# Substitutions in a nanobody against a DUF2188 protein

The starting design is a nanobody modelled against a DUF2188 domain-containing protein from Alphaproteobacteria, resting on the target's strands and neighbouring loops mainly through CDR3.

Target: MTTAIFIVIFARKKWWIDLNGKTKGPFVTMDGAQQEAVALASGFAKDGRRAEVQVAEPGEKRRIVYQSSDIGMLGRAAALTNH

Starting nanobody: QVQLVETGGGLVQPGGSLRLSCTASGFTFSEGVMNWVRQAPGKGLEWLSGISGGGDTIYYADSVKGRFTISRDNAKNTLYLQMNSLQPDDTAVYFCAKDLFPELEEGGDLDDIAYWGQGTQVTVSS

Predicted structure:
């Protein structure tokens, strides 16, 4: 199962969201782009896909600001309790 | 996920030639603007060349124009840099890089780069 990674990135004086080379934007603020990326990632999670949002500020290491729930941990716990 | 992997670096004598390759995955390679960038020891990043998704538009930095040739093979998801007439000041780590935008602009803009490879070392020494 492949995790969908959304990258919030600053370019051309604006903010953008990139997923696998496909770009959405522009956004005026980092917070605006981040909120939309989290909304998109949450939609993936509702469809049973793993999703993550990273923010790439100029001069900073990329950081994770959202991760979907780990469905594998939940399933593993259920299996243990059913025995 | 977008991945870029450079190969082909090594040690070469002044005046020599070397060909770098970059294998790309995780996106539609033929639609991506691709770049070569280098970083010499103790120095900042220097944009070298860019090529459009279709390969029909190409730009070079003045420092490498006439010596370096960028190309791509979209059937193999591979970007190339042919480096000729190498000199000691070409010694650097060379990075394959994918642009955020589908349009190639003259002169390159490092801030437009969304994805980087790990880099490959090129050393030009007597």
């Amino acid at each position: 199962m492949t995790t969908a990674i959304f990258i919030v990135i600053f370019a051309r004086k604006k903010w953008w969201i990139d997923l696998n080379g496909k770009t959405k934007g522009p956004f005026v603020t980092m917070d605006g782009a981040q909120q939309e990326a989290v909304a998109l990632a949450s939609g993936f999670a509702k469809d049973g896909r793993r999703a993550e949002v990273q923010v790439a500020e100029p001069g900073e290491k990329r950081r994770i600001v959202y991760q979907s729930s780990d469905i594998g941990m939940l399933g593993r716990a259920a299996a243990l309790t059913n025995h | 996920q977008v991945q870029l992997v450079e190969t082909g670096g090594g040690l070469v004598q002044p005046g020599g030639s070397l060909r770098l390759s970059c294998t790309a995955s995780g996106f539609t390679f033929s639609e991506g603007v691709m770049n070569w960038v280098r970083q010499a020891p103790g120095k900042g990043l220097e944009w070298l060349s860019g090529i459009s998704g279709g390969g029909d538009t190409i730009y070079y930095a003045d420092s490498v124009k006439g010596r370096f040739t960028i190309s791509r093979d979209n059937a193999k998801n591979t970007l190339y840099l042919q480096m000729n007439s190498l000199q000691p000041d070409d010694t650097a780590v060379y990075f394959c890089a994918k642009d955020l935008f589908p349009e190639l602009e003259e002169g390159g803009d490092l801030d437009d780069i969304a994805y980087w490879g790990q880099g490959t070392q090129v050393t030009v020494s007597s």

Numbering is sequential along each chain, not by an antibody scheme. Binder L100 lies against target I9, W16, D18 and T23, and F101 against target A11, R12 and W16. Binder E105 and D112 form salt bridges with target R12, while Y115 touches target I7 and hydrogen-bonds to target D18.

All structures and binding effects here are model predictions, so experiments might show otherwise. Every mutant is made from the template, the best nanobody so far.

## 1. E105D+I113L+A114S

Does E105D+I113L+A114S raise, lower or preserve binding? It raises predicted binding and becomes the template.

D105 loses the salt bridge to target R12, but L113 gains a backbone hydrogen bond to target R62. The new S114 hydroxyl bonds to target D18, which also gains a salt bridge from binder K98, while Y115 trades its bond there for the backbone of target I5. This richer polar network may explain the gain, though no substitution is isolated.

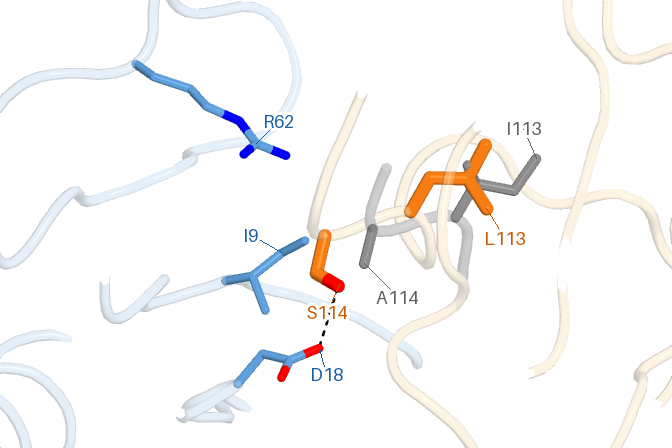
A114S and I113L near target I9, D18 and R62, with old side chains gray, new ones orange and target residues blue. Throughout, dashed lines are the polar contacts of just the one model drawn; the text goes by what most predictions agree on, which may be fewer bonds.

## 2. G26T+K98N+F101Y

Does binding survive G26T+K98N+F101Y intact? No, it is predicted to weaken sharply.

No reliable pose emerges. Neutral asparagine cannot replace K98's salt bridge to target D18, and tyrosine adds a hydroxyl where F101 meets target W16. Either could hurt, as could enlarging G26 in CDR1, which grazes target N20.

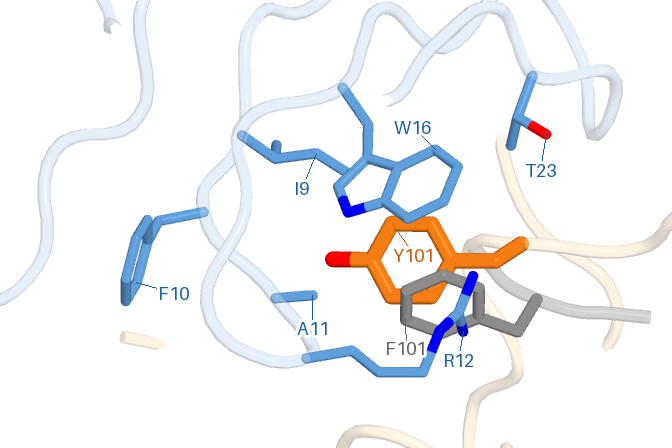
F101Y near target A11, R12 and W16.

## 3. E103H+D112G

What is the binding outcome of E103H+D112G? A predicted improvement, which is carried forward.

H103 only brushes target R12, as glutamate does, and G112 gives up a salt bridge to it. However, binder D111 now meets target A11 and bonds to R12's backbone, while S114 reaches target I7. Glycine's flexibility may let its neighbours settle closer.

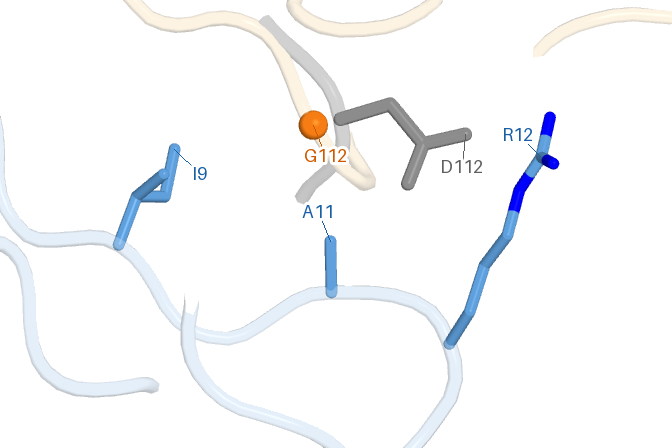
D112G near target I9, A11 and R12.

## 4. F101Y+L113E

Would swapping the template for F101Y+L113E improve binding? No, the prediction is a large setback.

The mutant cannot be placed with confidence. Both substitutions make hydrophobic side chains more polar, one against target W16 and one beside target R62, so shedding water on binding may cost more.

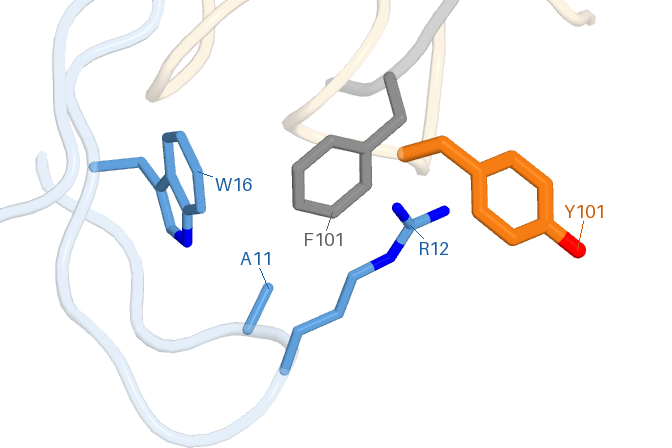
F101Y overlaid on the template's pose, near target A11, R12 and W16.

## 5. D111P+L113I

How does D111P+L113I compare with the template? It probably binds far less well.

Its pose is uncertain. Proline restricts the backbone where D111 meets target A11 and R12. Isoleucine restores the starting residue at 113, which lacks the backbone bond to target R62 in that design.

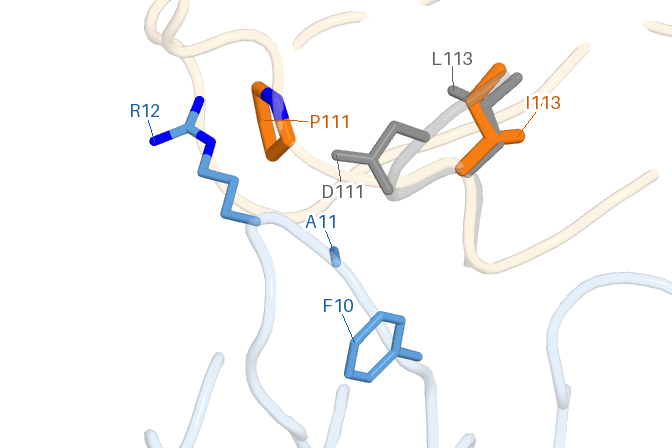
D111P+L113I overlaid on the template's pose, near target F10, A11 and R12.

## 6. G112E+L113S

Consider G112E+L113S. Does it raise, lower or preserve binding? It greatly lowers predicted binding.

Without a dependable pose, the cause is conjecture. Glutamate adds bulk and charge near target I9 and A11, while serine removes a leucine that may position the backbone against target R62.

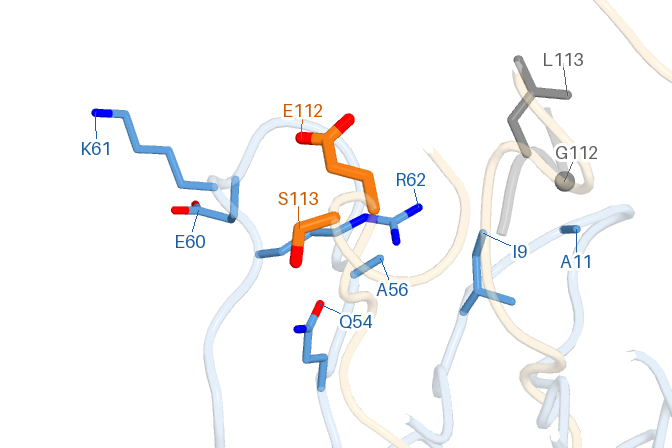
G112E+L113S overlaid on the template's pose, near target I9, A11 and R62.

## 7. L100N+S114R

Does binding survive L100N+S114R intact? No, modelled binding falls steeply.

No arrangement is convincing. Asparagine puts a polar amide where leucine covers hydrophobic target I9 and W16. Arginine could in principle pair with target D18, but may be too large for serine's place.

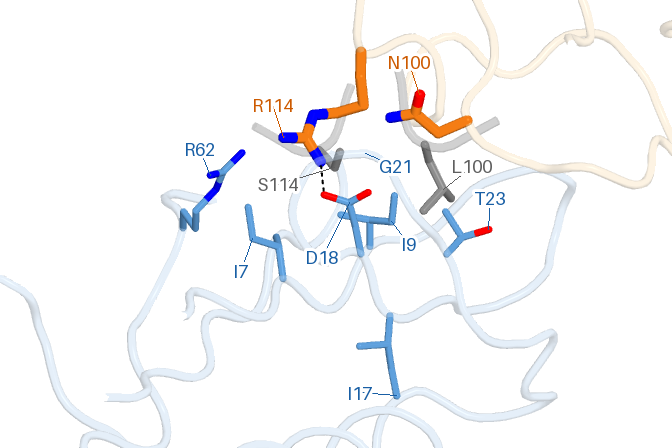
L100N+S114R near target I7, I9, D18 and T23.

## 8. H103E+S114T

What is the binding outcome of H103E+S114T? A large predicted reduction.

Position 103 still only skims target R12. T114 keeps the backbone bond to target R62 and touches target I9, but stops hydrogen-bonding to target D18. Binder K98 loses its salt bridge, and Y115 switches its bond from target I5 back to D18. Threonine's extra methyl plausibly upsets this network, though H103E may contribute.

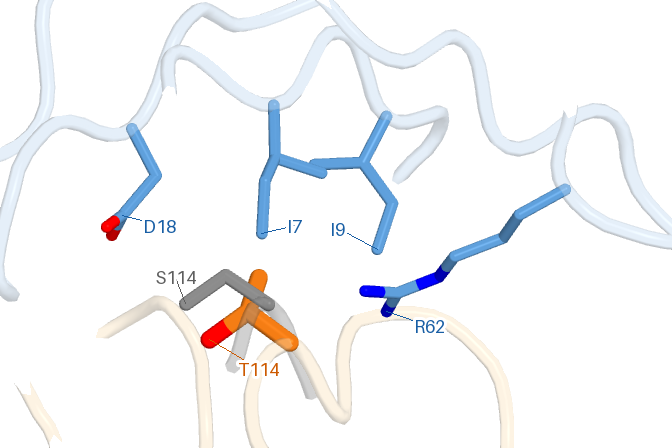
S114T near target I7, I9, D18 and R62.

## 9. F101L+S114T+Y115F

Would adopting F101L+S114T+Y115F improve binding? No, it is a major computed setback.

The pose is unresolved. Leucine removes the aromatic ring against target W16, threonine adds bulk beside target D18, and phenylalanine lacks the hydroxyl of Y115, a residue now bonded to the target backbone at I5, D18 and N20. Their effects cannot be separated.

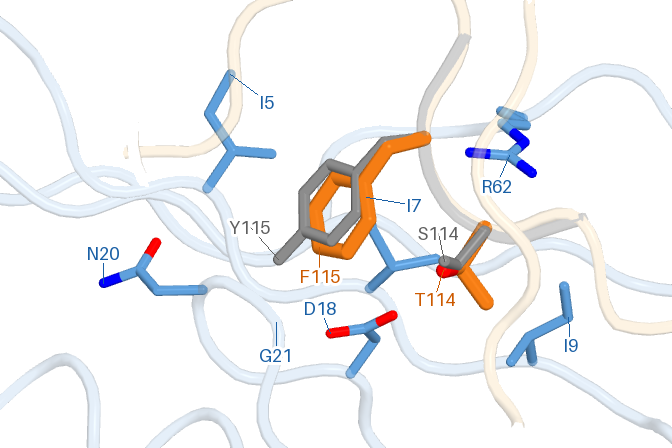
Y115F and S114T overlaid on the template's pose, near target I5, I7, D18 and N20.

## 10. V33A+G112S

How does V33A+G112S fare against the template? It probably outperforms it, and becomes the new template.

Position 33 makes no lasting target contact, and S112, like glycine, only grazes target I9 and A11. Elsewhere, binder E31 gains a salt bridge to target K22 and H103 a backbone bond to target R12, while D111 loses its hold on target A11 and R12. The benefit seems indirect, perhaps from loop repositioning.

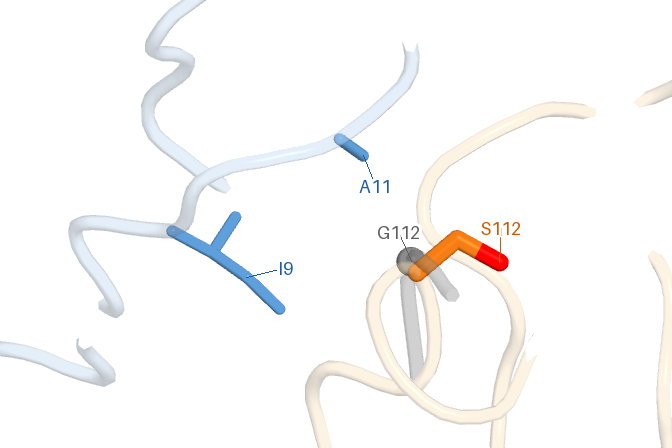
G112S near target I9 and A11.

## 11. D99E+P102S

Does D99E+P102S raise, lower or preserve binding? It lowers predicted binding substantially.

Neither original residue steadily contacts the target. The longer E99 forms a salt bridge with target R12, and binder L100 and H103 gain contacts. But the pose shifts, separating K98 from target D18 and G21, and V2 from target N20. D99 and P102 may therefore help shape the loop.

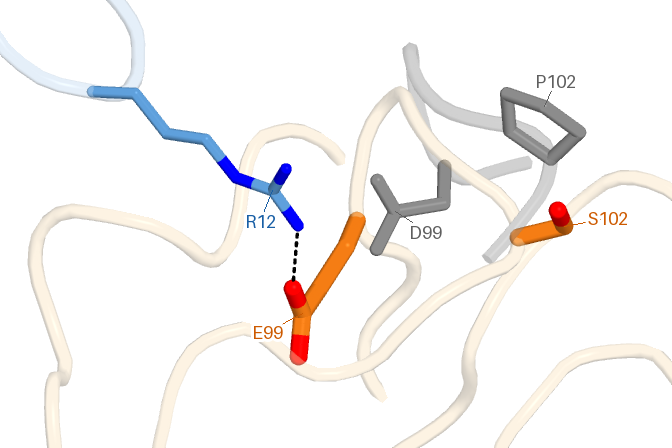
D99E+P102S near target R12.

## 12. D105K+S112Y

Does binding survive D105K+S112Y intact? No, it is predicted to weaken.

In this template D105 forms a salt bridge with target R12, and lysine instead brings two positive charges together. Y112 gains contacts with target A11 and R12, but H103 loses its backbone bond. Repulsion plausibly outweighs the added packing.

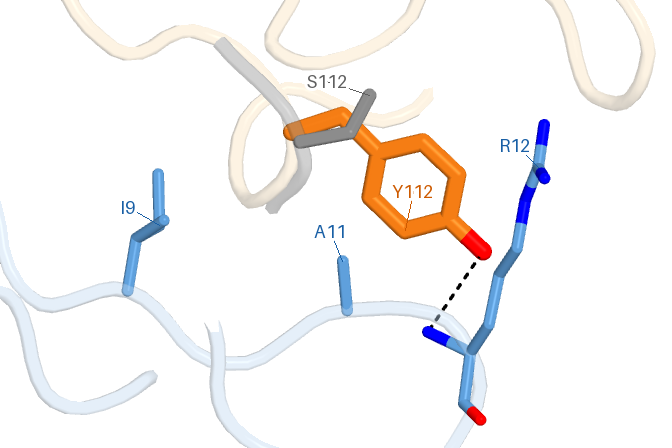
S112Y near target I9, A11 and R12.

## 13. K98H+Y115F

What is the binding outcome of K98H+Y115F? A steep computed reduction.

No trustworthy pose results. Histidine, shorter and mostly neutral, is a poor substitute for lysine opposite target D18. Phenylalanine keeps the ring but removes the hydroxyl available to the target backbone.

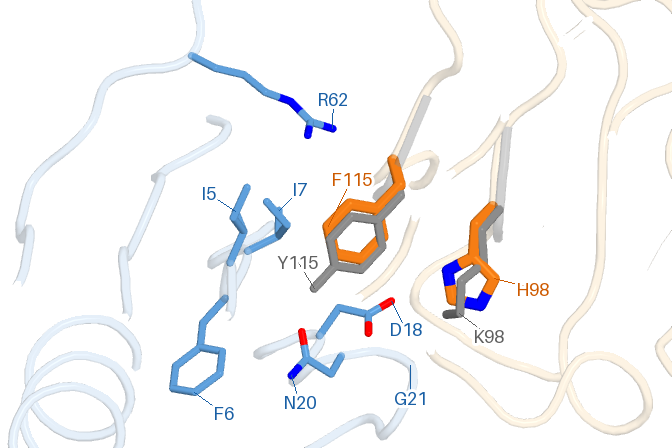
K98H+Y115F overlaid on the template's pose, near target I5, D18, N20 and G21.

## 14. H103E+D111P

Would switching to H103E+D111P improve binding? No, a severe setback is predicted.

Placement is uncertain, and the template's contacts explain little: H103 bonds to target R12 through backbone, and D111 touches the target only lightly. Proline may distort the loop.

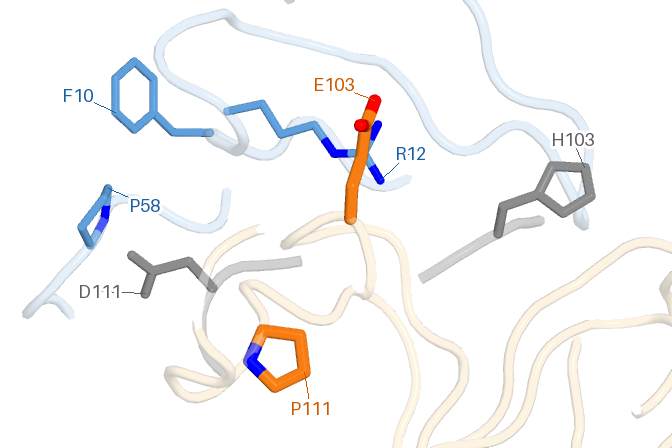
H103E+D111P overlaid on the template's pose, near target F10, R12 and P58.

## 15. S52G+D99E+S112G

How does S52G+D99E+S112G compare with the template? It probably underperforms by a wide margin.

The mutant has no reliable pose, although none of these positions makes firm target contact in the template. Glycine at 112 is tolerated in mutant 3, so suspicion falls on D99E or on S52G in CDR2.

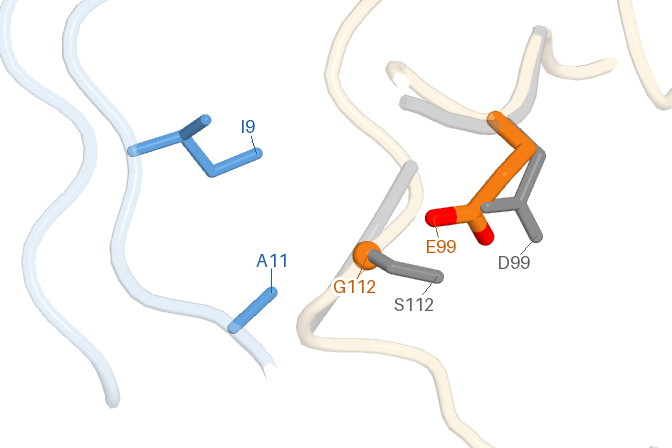
S112G and D99E overlaid on the template's pose, near target I9 and A11.

## 16. L100F+F101I

Consider L100F+F101I. Does it raise, lower or preserve binding? It sharply lowers modelled binding.

Both positions stay hydrophobic, yet no clear pose emerges. The surface around target W16 apparently selects for shape: a ring at 100 may crowd it, and isoleucine at 101 may cover it poorly.

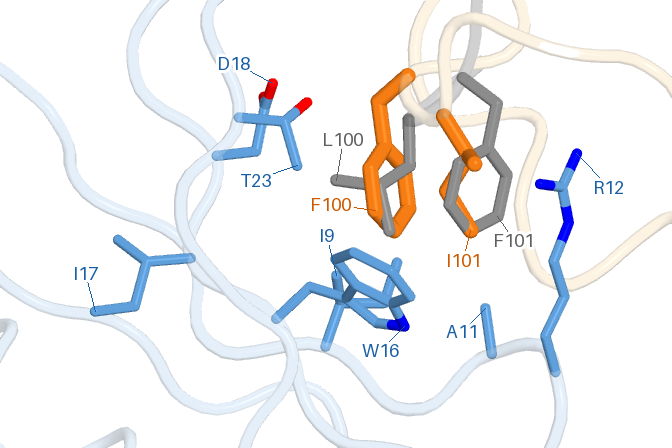
L100F+F101I near target I9, A11, W16 and T23.

## 17. K98N+H103E

Does binding survive K98N+H103E intact? No, it is expected to weaken greatly.

The pose is again doubtful. Asparagine removes the charge that pairs with target D18. Every mutant replacing K98 fares badly, which suggests that this bridge matters, although each carries other substitutions.

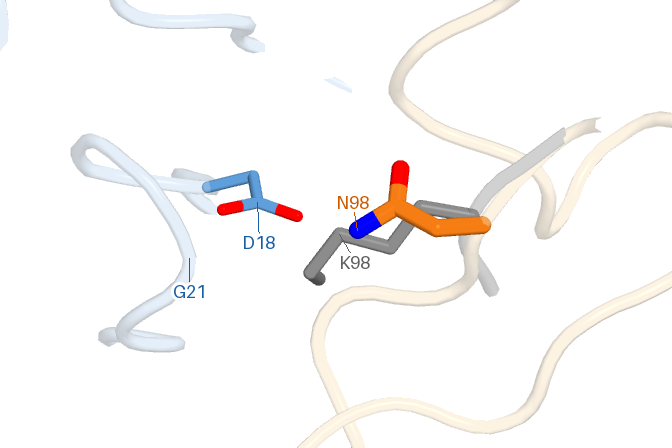
K98N overlaid on the template's pose, near target D18 and G21.

## What the target wants

The best design is mutant 10, which differs from the start by V33A+E103H+E105D+D112S+I113L+A114S. It is predicted to bind far better, with a confidently modelled interface.

Final nanobody: QVQLVETGGGLVQPGGSLRLSCTASGFTFSEGAMNWVRQAPGKGLEWLSGISGGGDTIYYADSVKGRFTISRDNAKNTLYLQMNSLQPDDTAVYFCAKDLFPHLDEGGDLDSLSYWGQGTQVTVSS

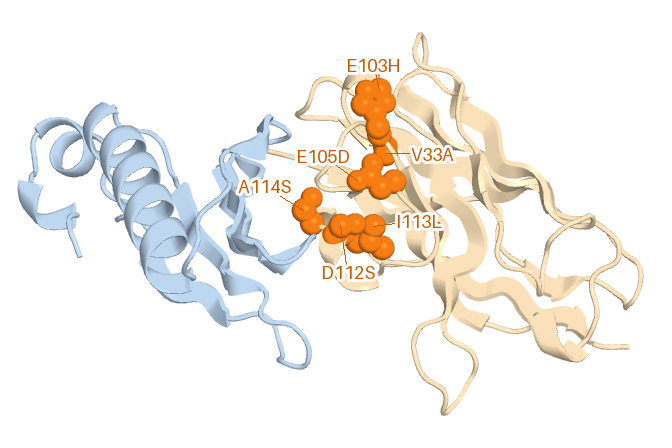
The final complex, with the target pale blue, the binder pale orange and side chains that differ from the start as orange spheres.

The predictions favor leucine at binder position 100 and phenylalanine at 101, covering target I9, A11 and W16. Around target D18, they favor a positive K98, a small hydroxyl-bearing S114 and a Y115 that both packs and hydrogen-bonds. The backbones of binder L113 and S114 hold target R62. Acidic D105 and E31 complement target R12 and K22 respectively, H103 adds a backbone bond to target R12, and small residues suit binder position 112.

Since the substitutions come in groups, the cautions are inferences. The predictions argue against reshaping binder positions 99 to 102, removing K98's charge or Y115's hydroxyl, replacing L113, enlarging S114, putting proline at 111, or bringing lysine close to target R12.